# Fitting an antibody Fv to a DUF5348 protein

A loop glutamate of the target, a DUF5348 domain-containing protein from Paenibacillaceae, is surrounded by residues from both chains of the starting antibody. The site also offers further acidic residues and a patch of aromatic side chains.

Target: MKRQKTVIEGRVAYDVENDEWVMYIEDGFVYMGDLYAAVNRRLAAAGEPPLVAGDELEVKLRRAGTG

Starting Fv: VH: EVQLVESGGGLVQPGGSLRLSCAASGFTIGSYSMHWVRQAPGKGLEWVASISKSGDVTYYADSVKGRFTISADTSKNTAYLQMNSLRAEDTAVYYCARGEGPRGLGYWGQGTLVTVSS VL: DIQMTQSPSSLSASVGDRVTITCRASQSKYIVVAWYQQKPGKAPKLLIYSNSNLQSGVPSRFSGSRSGTDFTLTISSLQPEDFATYYCQQANEPPRTFGQGTKVEIK

This is the structural model for those sequences.
Amino acid sequence: MKRQKTVIEGRVAYDVENDEWVMYIEDGFVYMGDLYAAVNRRLAAAGEPPLVAGDELEVKLRRAGTG
Amino acid sequence: EVQLVESGGGLVQPGGSLRLSCAASGFTIGSYSMHWVRQAPGKGLEWVASISKSGDVTYYADSVKGRFTISADTSKNTAYLQMNSLRAEDTAVYYCARGEGPRGLGYWGQGTLVTVSS
Amino acid sequence: DIQMTQSPSSLSASVGDRVTITCRASQSKYIVVAWYQQKPGKAPKLLIYSNSNLQSGVPSRFSGSRSGTDFTLTISSLQPEDFATYYCQQANEPPRTFGQGTKVEIK
Repeated sequence: MKRQKTVIEGRVAYDVENDEWVMYIEDGFVYMGDLYAAVNRRLAAAGEPPLVAGDELEVKLRRAGTG
Repeated sequence: EVQLVESGGGLVQPGGSLRLSCAASGFTIGSYSMHWVRQAPGKGLEWVASISKSGDVTYYADSVKGRFTISADTSKNTAYLQMNSLRAEDTAVYYCARGEGPRGLGYWGQGTLVTVSS
Repeated sequence: DIQMTQSPSSLSASVGDRVTITCRASQSKYIVVAWYQQKPGKAPKLLIYSNSNLQSGVPSRFSGSRSGTDFTLTISSLQPEDFATYYCQQANEPPRTFGQGTKVEIK
């Protein structure tokens, strides 16, 4: 199966002026907040370095139900 | 109520210096980035400088690098633009604005006119 | 640095017209744009943030959209108070450059 439903694609950036991690998306941006820490905890558990500016994330949807 | 009031504009000779002030009320400047934007008579907007909310990081347009310095004094709740080695092309209305991160510049002052002329 | 190329530089329109103003960014993905309105002798006013979101108090006839590196501001039915100059700005990172502006004039 070659398709997953991607809800949001984004590029991680650090907004130095406001000391906030953001993800720029097609429709604007979001502040990462707790997501930044959660992704970095998973990366650390896998022996990987934390997120850096320029990294890209995909949020994929799986609908609730028989799935 | 958020307000920004610029002052310090005036007439100055080429090569001279001038310091603009941006007095903030209704918020603490240490919580937001502060920006200067200028507009020459009959021309468009030009972003000039910004300072991070911490005050530690500054950015400048290439047209003013090395001549202008942005700063902030949180005890006076005021941002500043020190303008040195002024040139005729620096003639403009200078606006200060509060940064809203990637949302842009949400609050603006009324502007102060700087005229650089012999 | 991200450059914003705005067009047209001016346009003439009548009350009730649909008006579209375009900015093109010099870089590809993940650009966020703010749109400003400026009336003579006044400071600019933020209209649209993050490409398509209306700032509080802005009438719903204003809208913003993006297609690739092209960003548009649309006024669906021009009103007398909308005759002004409009600017786009890339809002990602310094230098936070503006487009050249579009003057909307009464026909």

All structures and outcomes here are computed predictions, and none comes from an assay. Numbering is sequential along each chain. Antibody residues carry the label VH or VL, and unlabelled residues, such as that glutamate, E17, belong to the target. Each mutant is built on the baseline, the best design so far, and compared with it.

## 1. VL Y30T

VL Y30, in CDR-L1, rests against target G10, R11, Y24 and I25. With threonine, predicted affinity decreases, and the baseline stands. The smaller residue reaches only Y24, which suggests that covering this surface takes a broad side chain.

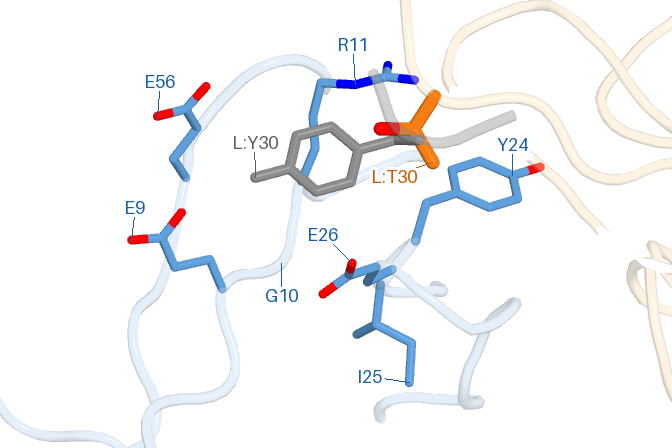
VL Y30T is shown near target G10, R11, Y24 and I25, with the old side chain gray, the new one orange and target residues blue. Only one of the repeated predictions is pictured each time, with dashes for its possible hydrogen bonds; the text follows the consensus of the predictions, so the two can differ.

## 2. VH V57K/E100G and VL E93L/P94Y

VH V57 contacts V16, VH E100 grazes Y31, and VL P94 lies against E17, while VL E93 has no steady partner. The mutant comes out far behind in the prediction and is dropped. No reliable binding arrangement emerges, so contacts cannot identify the cause.

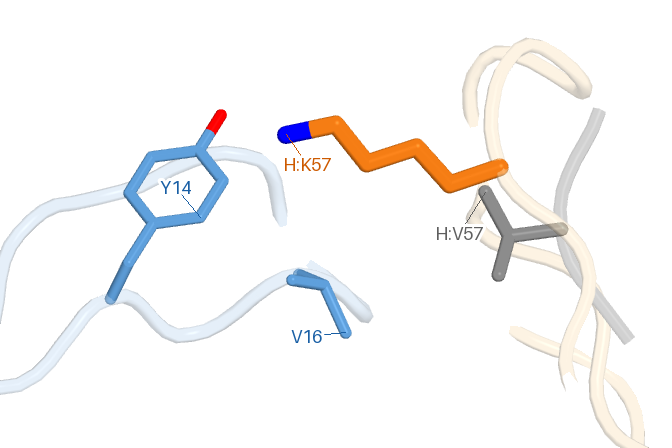
VH V57K is shown with target Y14 and V16.

## 3. VH V57K

Here the CDR-H2 valine beside V16 is replaced alone. Predicted affinity increases, making this the baseline. The lysine only brushes V16 and D19, while VH K53 gains a salt bridge to E20 and VL P94 meets V16. Positive charge may suit this acidic neighbourhood. The previous loss evidently involves the accompanying replacements.

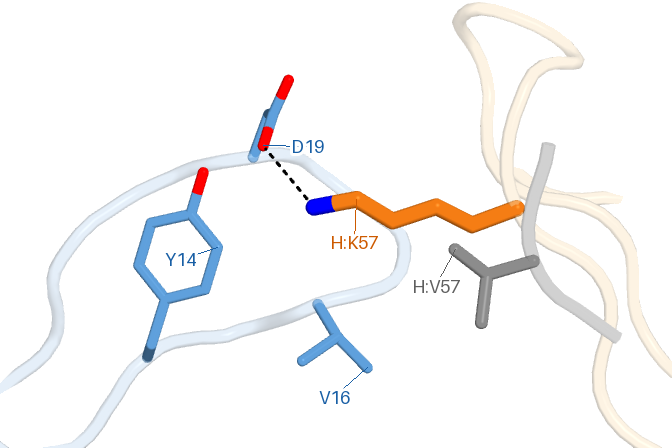
VH V57K appears beside target Y14, V16 and D19.

## 4. VL K29R

VL K29, in CDR-L1, makes only glancing contact with R11. The mutant comes out ahead in the prediction and is carried forward. Arginine forms salt bridges with E9 and E26, and neighbouring VL Y30 gains contact with E26. Since the charge is unchanged, the likely advantage is geometric: the longer side chain and broad guanidinium group can span these carboxylates.

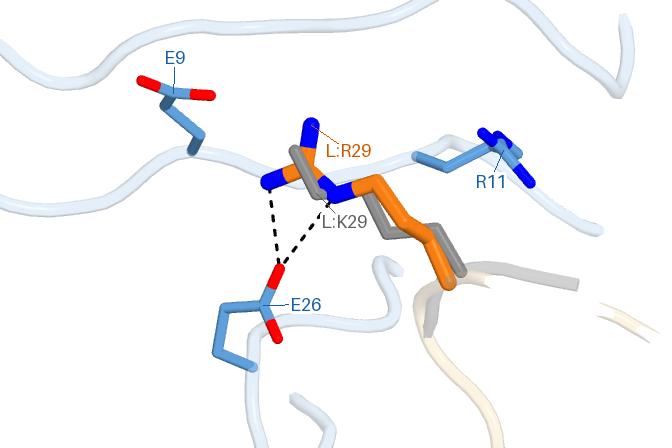
VL K29R is shown with target E9, R11 and E26.

## 5. VH E100D and VL R29K/N92G/P94T

VH E100 has no steady contact in the baseline. VL R29 pairs with E9 and E26, VL N92 lies against Y24 and hydrogen-bonds to it through its own backbone, and VL P94 touches V16 and E17. Predicted affinity decreases, so the set is discarded.

VH D100 bonds to N18 and the contacts around E17 rearrange, but the replaced VL residues lose their partners. Those losses probably outweigh the gains, although no replacement can be blamed individually.

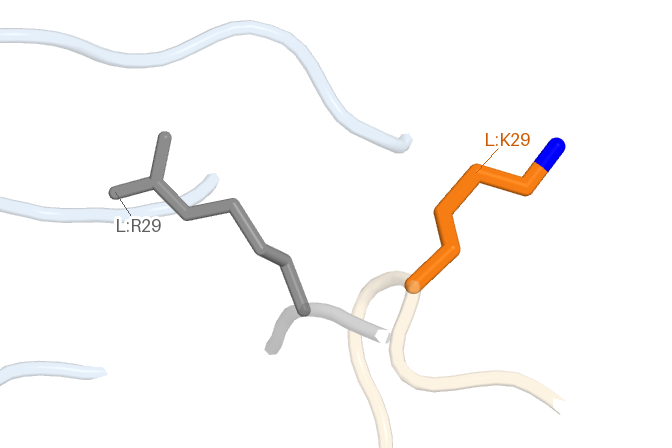
VL R29K is shown with the old binder laid onto the new pose and no target residue near enough to draw.

## 6. VL Y30F

VL Y30 now spans E9, G10, R11, Y24, I25 and E26. Removing its hydroxyl leaves predicted affinity essentially unchanged, and the baseline keeps tyrosine. Phenylalanine covers the same residues. Taken with the threonine mutant, this suggests that the ring does the work.

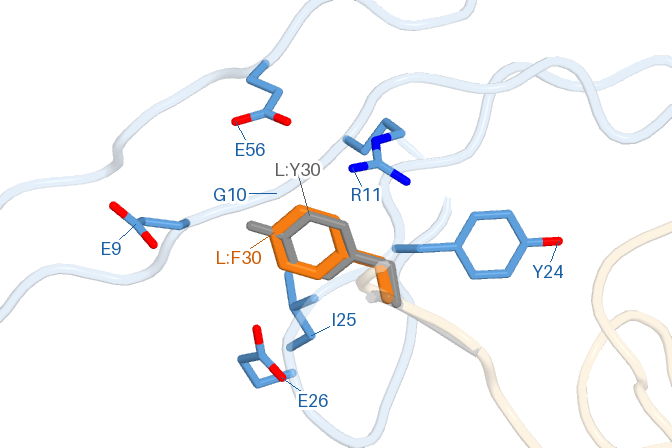
VL Y30F appears among target E9, G10, R11, Y24, I25 and E26.

## 7. VH S52T/Y59L and VL S50P/R96H

VH S52 and VH Y59 flank E17, the latter also touching V16. VL R96 forms a salt bridge with E17, and VL S50 skims D27, G28 and F29. Predicted affinity decreases sharply, and the baseline is retained.

VH T52 and VH L59 still meet E17, and VL P50 remains peripheral. VL H96 hydrogen-bonds to E17, but the salt bridge is gone, as is the one between VL R29 and E26. Poorer charge pairing is a plausible cause, though the replacements are not separated.

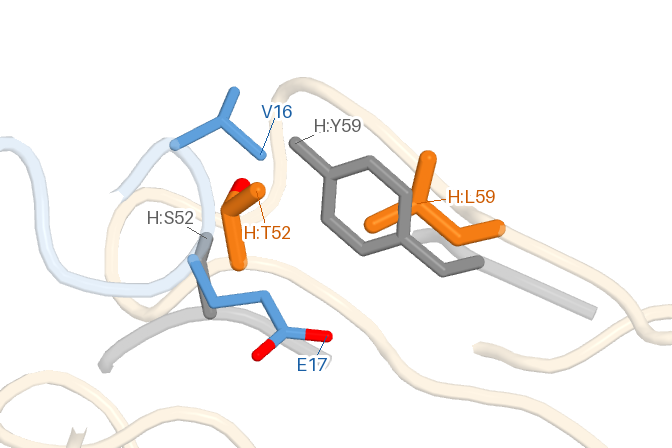
VH S52T/Y59L is shown with target V16 and E17.

## 8. VH P102G

VH P102, in CDR-H3, sits against the rings of Y24 and F29. The mutant falls far behind in the prediction and is set aside. Glycine merely grazes D15, F29 and Y31, and VL R66 loses a salt bridge to D27. Proline probably supplies both a nonpolar surface and loop rigidity that glycine lacks.

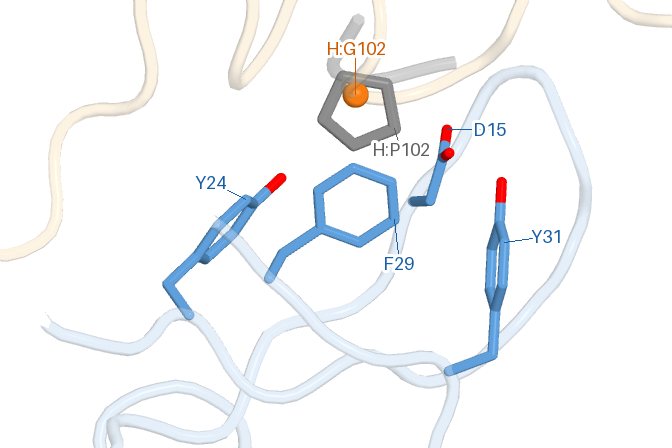
VH P102G appears with target D15, Y24, F29 and Y31.

## 9. VH G101F

The adjacent VH G101 lightly touches D15, N18 and Y31. Predicted affinity decreases greatly, so glycine stays. Phenylalanine settles against Y31 and VH R103 gains bonds to D15 and Y24, but VH P102 leaves Y24 and VH Y59 leaves E17. The added bulk appears to make new contacts at the expense of the existing fit.

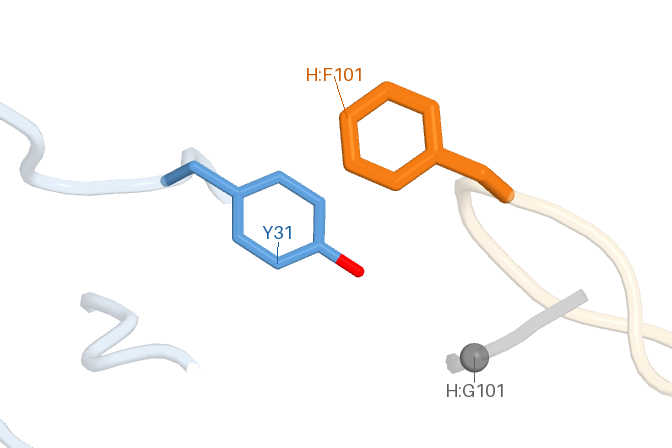
VH G101F is shown near target Y31, with the old binder laid onto the new pose.

## 10. VL N92P

VL N92, in CDR-L3, holds Y24 through packing and a backbone hydrogen bond. This mutant comes out far behind in the prediction and is not kept. Its placement on the target is uncertain. Proline lacks an amide hydrogen and restricts the backbone, so it may disrupt the bond or the loop's shape.

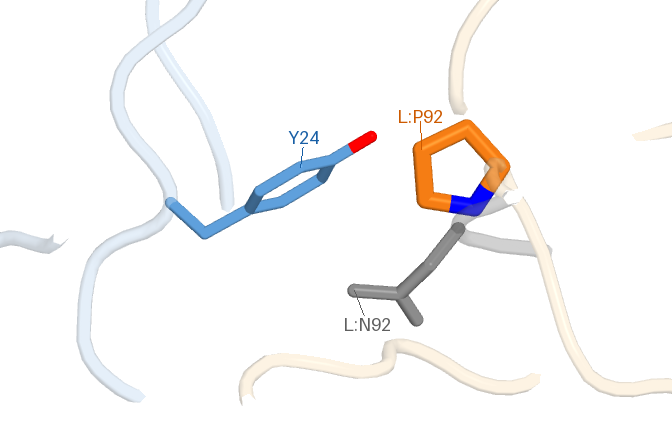
VL N92P is shown near target Y24, with the mutant laid onto the earlier design's pose.

## 11. VL N92I

The same asparagine beside Y24 becomes isoleucine. Predicted affinity decreases steeply, leaving the baseline in place. Isoleucine touches Y24 without the backbone bond, and VL R29 loses its bridges to E9 and E26. A branched, nonpolar side chain may shift how VL sits on the target.

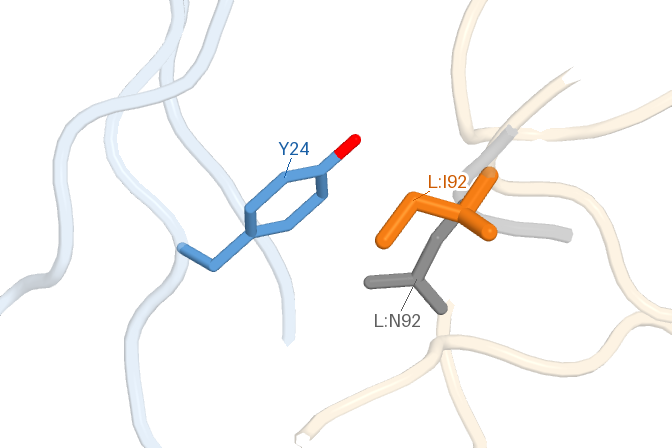
VL N92I appears beside target Y24.

## 12. VH K53Y/P102L and VL Y30W/V32T

VH K53 bonds backbone to backbone with E17, touches N18 and pairs with E20. VH P102 contacts Y24 and F29, VL Y30 covers E9–R11 and Y24–E26, and VL V32 meets Y24 and G28. The combination lands far behind in the prediction and is dropped. With no dependable model of the complex, the loss cannot be traced to a particular contact.

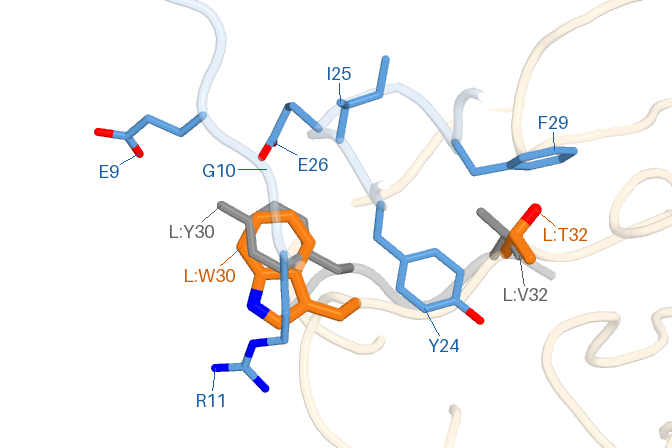
VL Y30W/V32T is shown with target E9–R11, Y24–E26 and F29.

## 13. VL N92R

Arginine replaces the CDR-L3 asparagine that touches and bonds to Y24. Predicted affinity decreases by a wide margin, and asparagine remains. These Y24 interactions survive, yet VL R29 loses its bridge to E9, and VL Y30 loses E9 and G10. The backbone bond is therefore insufficient by itself. Across the replacements here, asparagine seems best suited to letting CDR-L3 and CDR-L1 seat together.

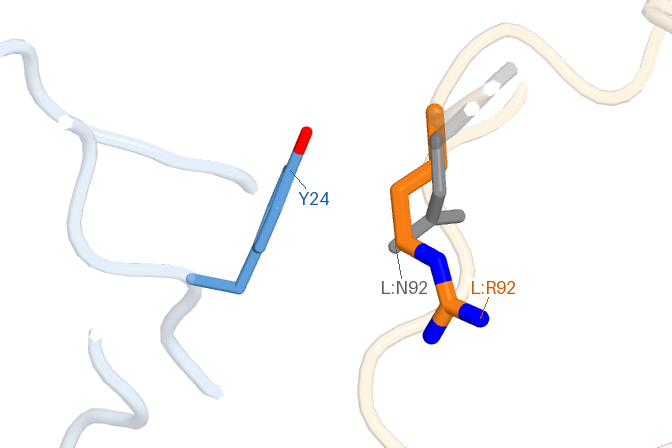
VL N92R is shown next to target Y24.

## 14. VH Y59T and VL Y30F/V32L/S50V

VH Y59 contacts V16 and E17, and VL Y30 covers E9–R11 and Y24–E26. VL V32 touches Y24 and G28, while VL S50, in CDR-L2, skims D27–F29. The mutant comes out ahead in the prediction and becomes the baseline.

VL L32 additionally reaches D27 and F29, and VL V50 rests against F29. VL F30 preserves the ring's contacts, whereas VH T59 only brushes V16. Fuller nonpolar packing around F29 is the likely benefit. Only VL Y30F has been examined alone, with a neutral result, so the credit belongs to the set.

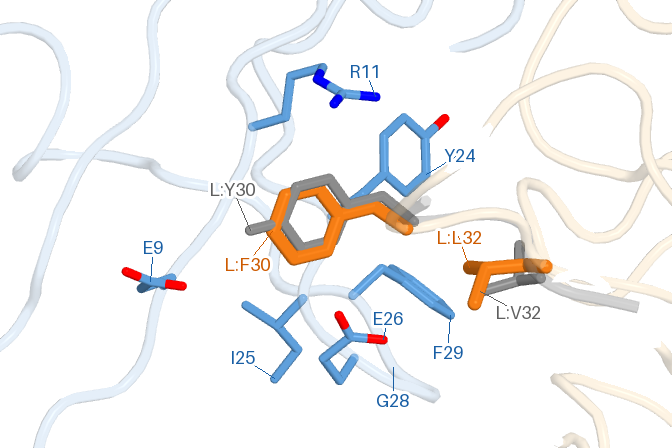
VL Y30F/V32L appears with target E9, R11, Y24–E26, G28 and F29.

## 15. VH H35R and VL R29S/N51S/R96D

VH H35 grazes E17, with which VL R96 forms a salt bridge. VL R29 pairs with E9 and E26 and bonds through its backbone to R11, and VL N51 hydrogen-bonds to D27. Predicted affinity decreases sharply, and the set is discarded.

VH R35 forms its own bridge to E17, but VL D96 places a negative charge beside that glutamate. The serines keep only faint contacts, and VL N92 loses its bond to Y24. Repulsion and lost polar interactions probably act together.

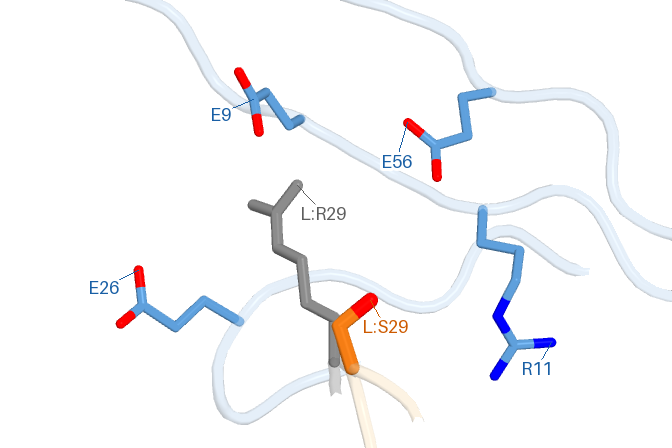
VL R29S is shown with target E9, R11, E26 and E56.

## The resulting design

The best design carries VH V57K/Y59T and VL K29R/Y30F/V32L/S50V. It comes out far ahead of the start in the prediction, with a confidently modelled interface.

Final Fv: VH: EVQLVESGGGLVQPGGSLRLSCAASGFTIGSYSMHWVRQAPGKGLEWVASISKSGDKTTYADSVKGRFTISADTSKNTAYLQMNSLRAEDTAVYYCARGEGPRGLGYWGQGTLVTVSS VL: DIQMTQSPSSLSASVGDRVTITCRASQSRFILVAWYQQKPGKAPKLLIYVNSNLQSGVPSRFSGSRSGTDFTLTISSLQPEDFATYYCQQANEPPRTFGQGTKVEIK

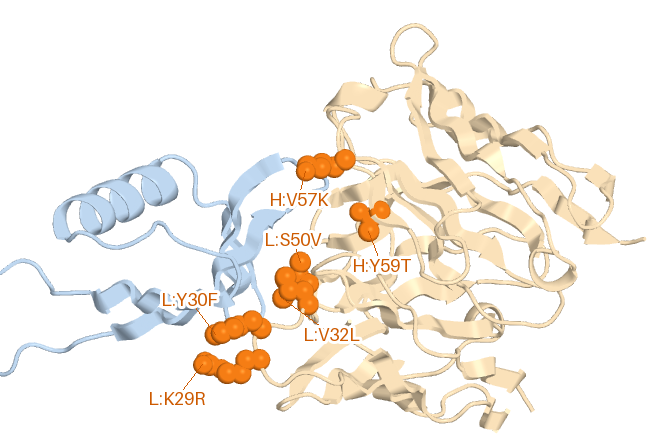
The whole complex is shown with the target pale blue, the binder pale orange and side chains that differ from the start as orange spheres.

## What this target wants from a binder

The predictions favor positive side chains facing the target's glutamates: VL R96 at E17, VH K53 at E20, and arginine over lysine at VL 29 for E9 and E26. Lysine is also preferred to valine at VH 57, near D19. Small serines at VH 33, 50 and 52 surround E17, though their individual contributions are untested.

Around Y24 and F29, the predictions favor close nonpolar packing: tyrosine or phenylalanine at VL 30, proline at VH 102 and, as part of a set, leucine at VL 32 and valine at VL 50. Glycine at VH 101 and asparagine at VL 92 appear to preserve the fit.

They disfavor shrinking VL 30 or VH 102, adding bulk at VH 101, and putting proline, isoleucine or arginine at VL 92. Combined replacements also argue against removing or reversing the charge at VL 96, which faces E17.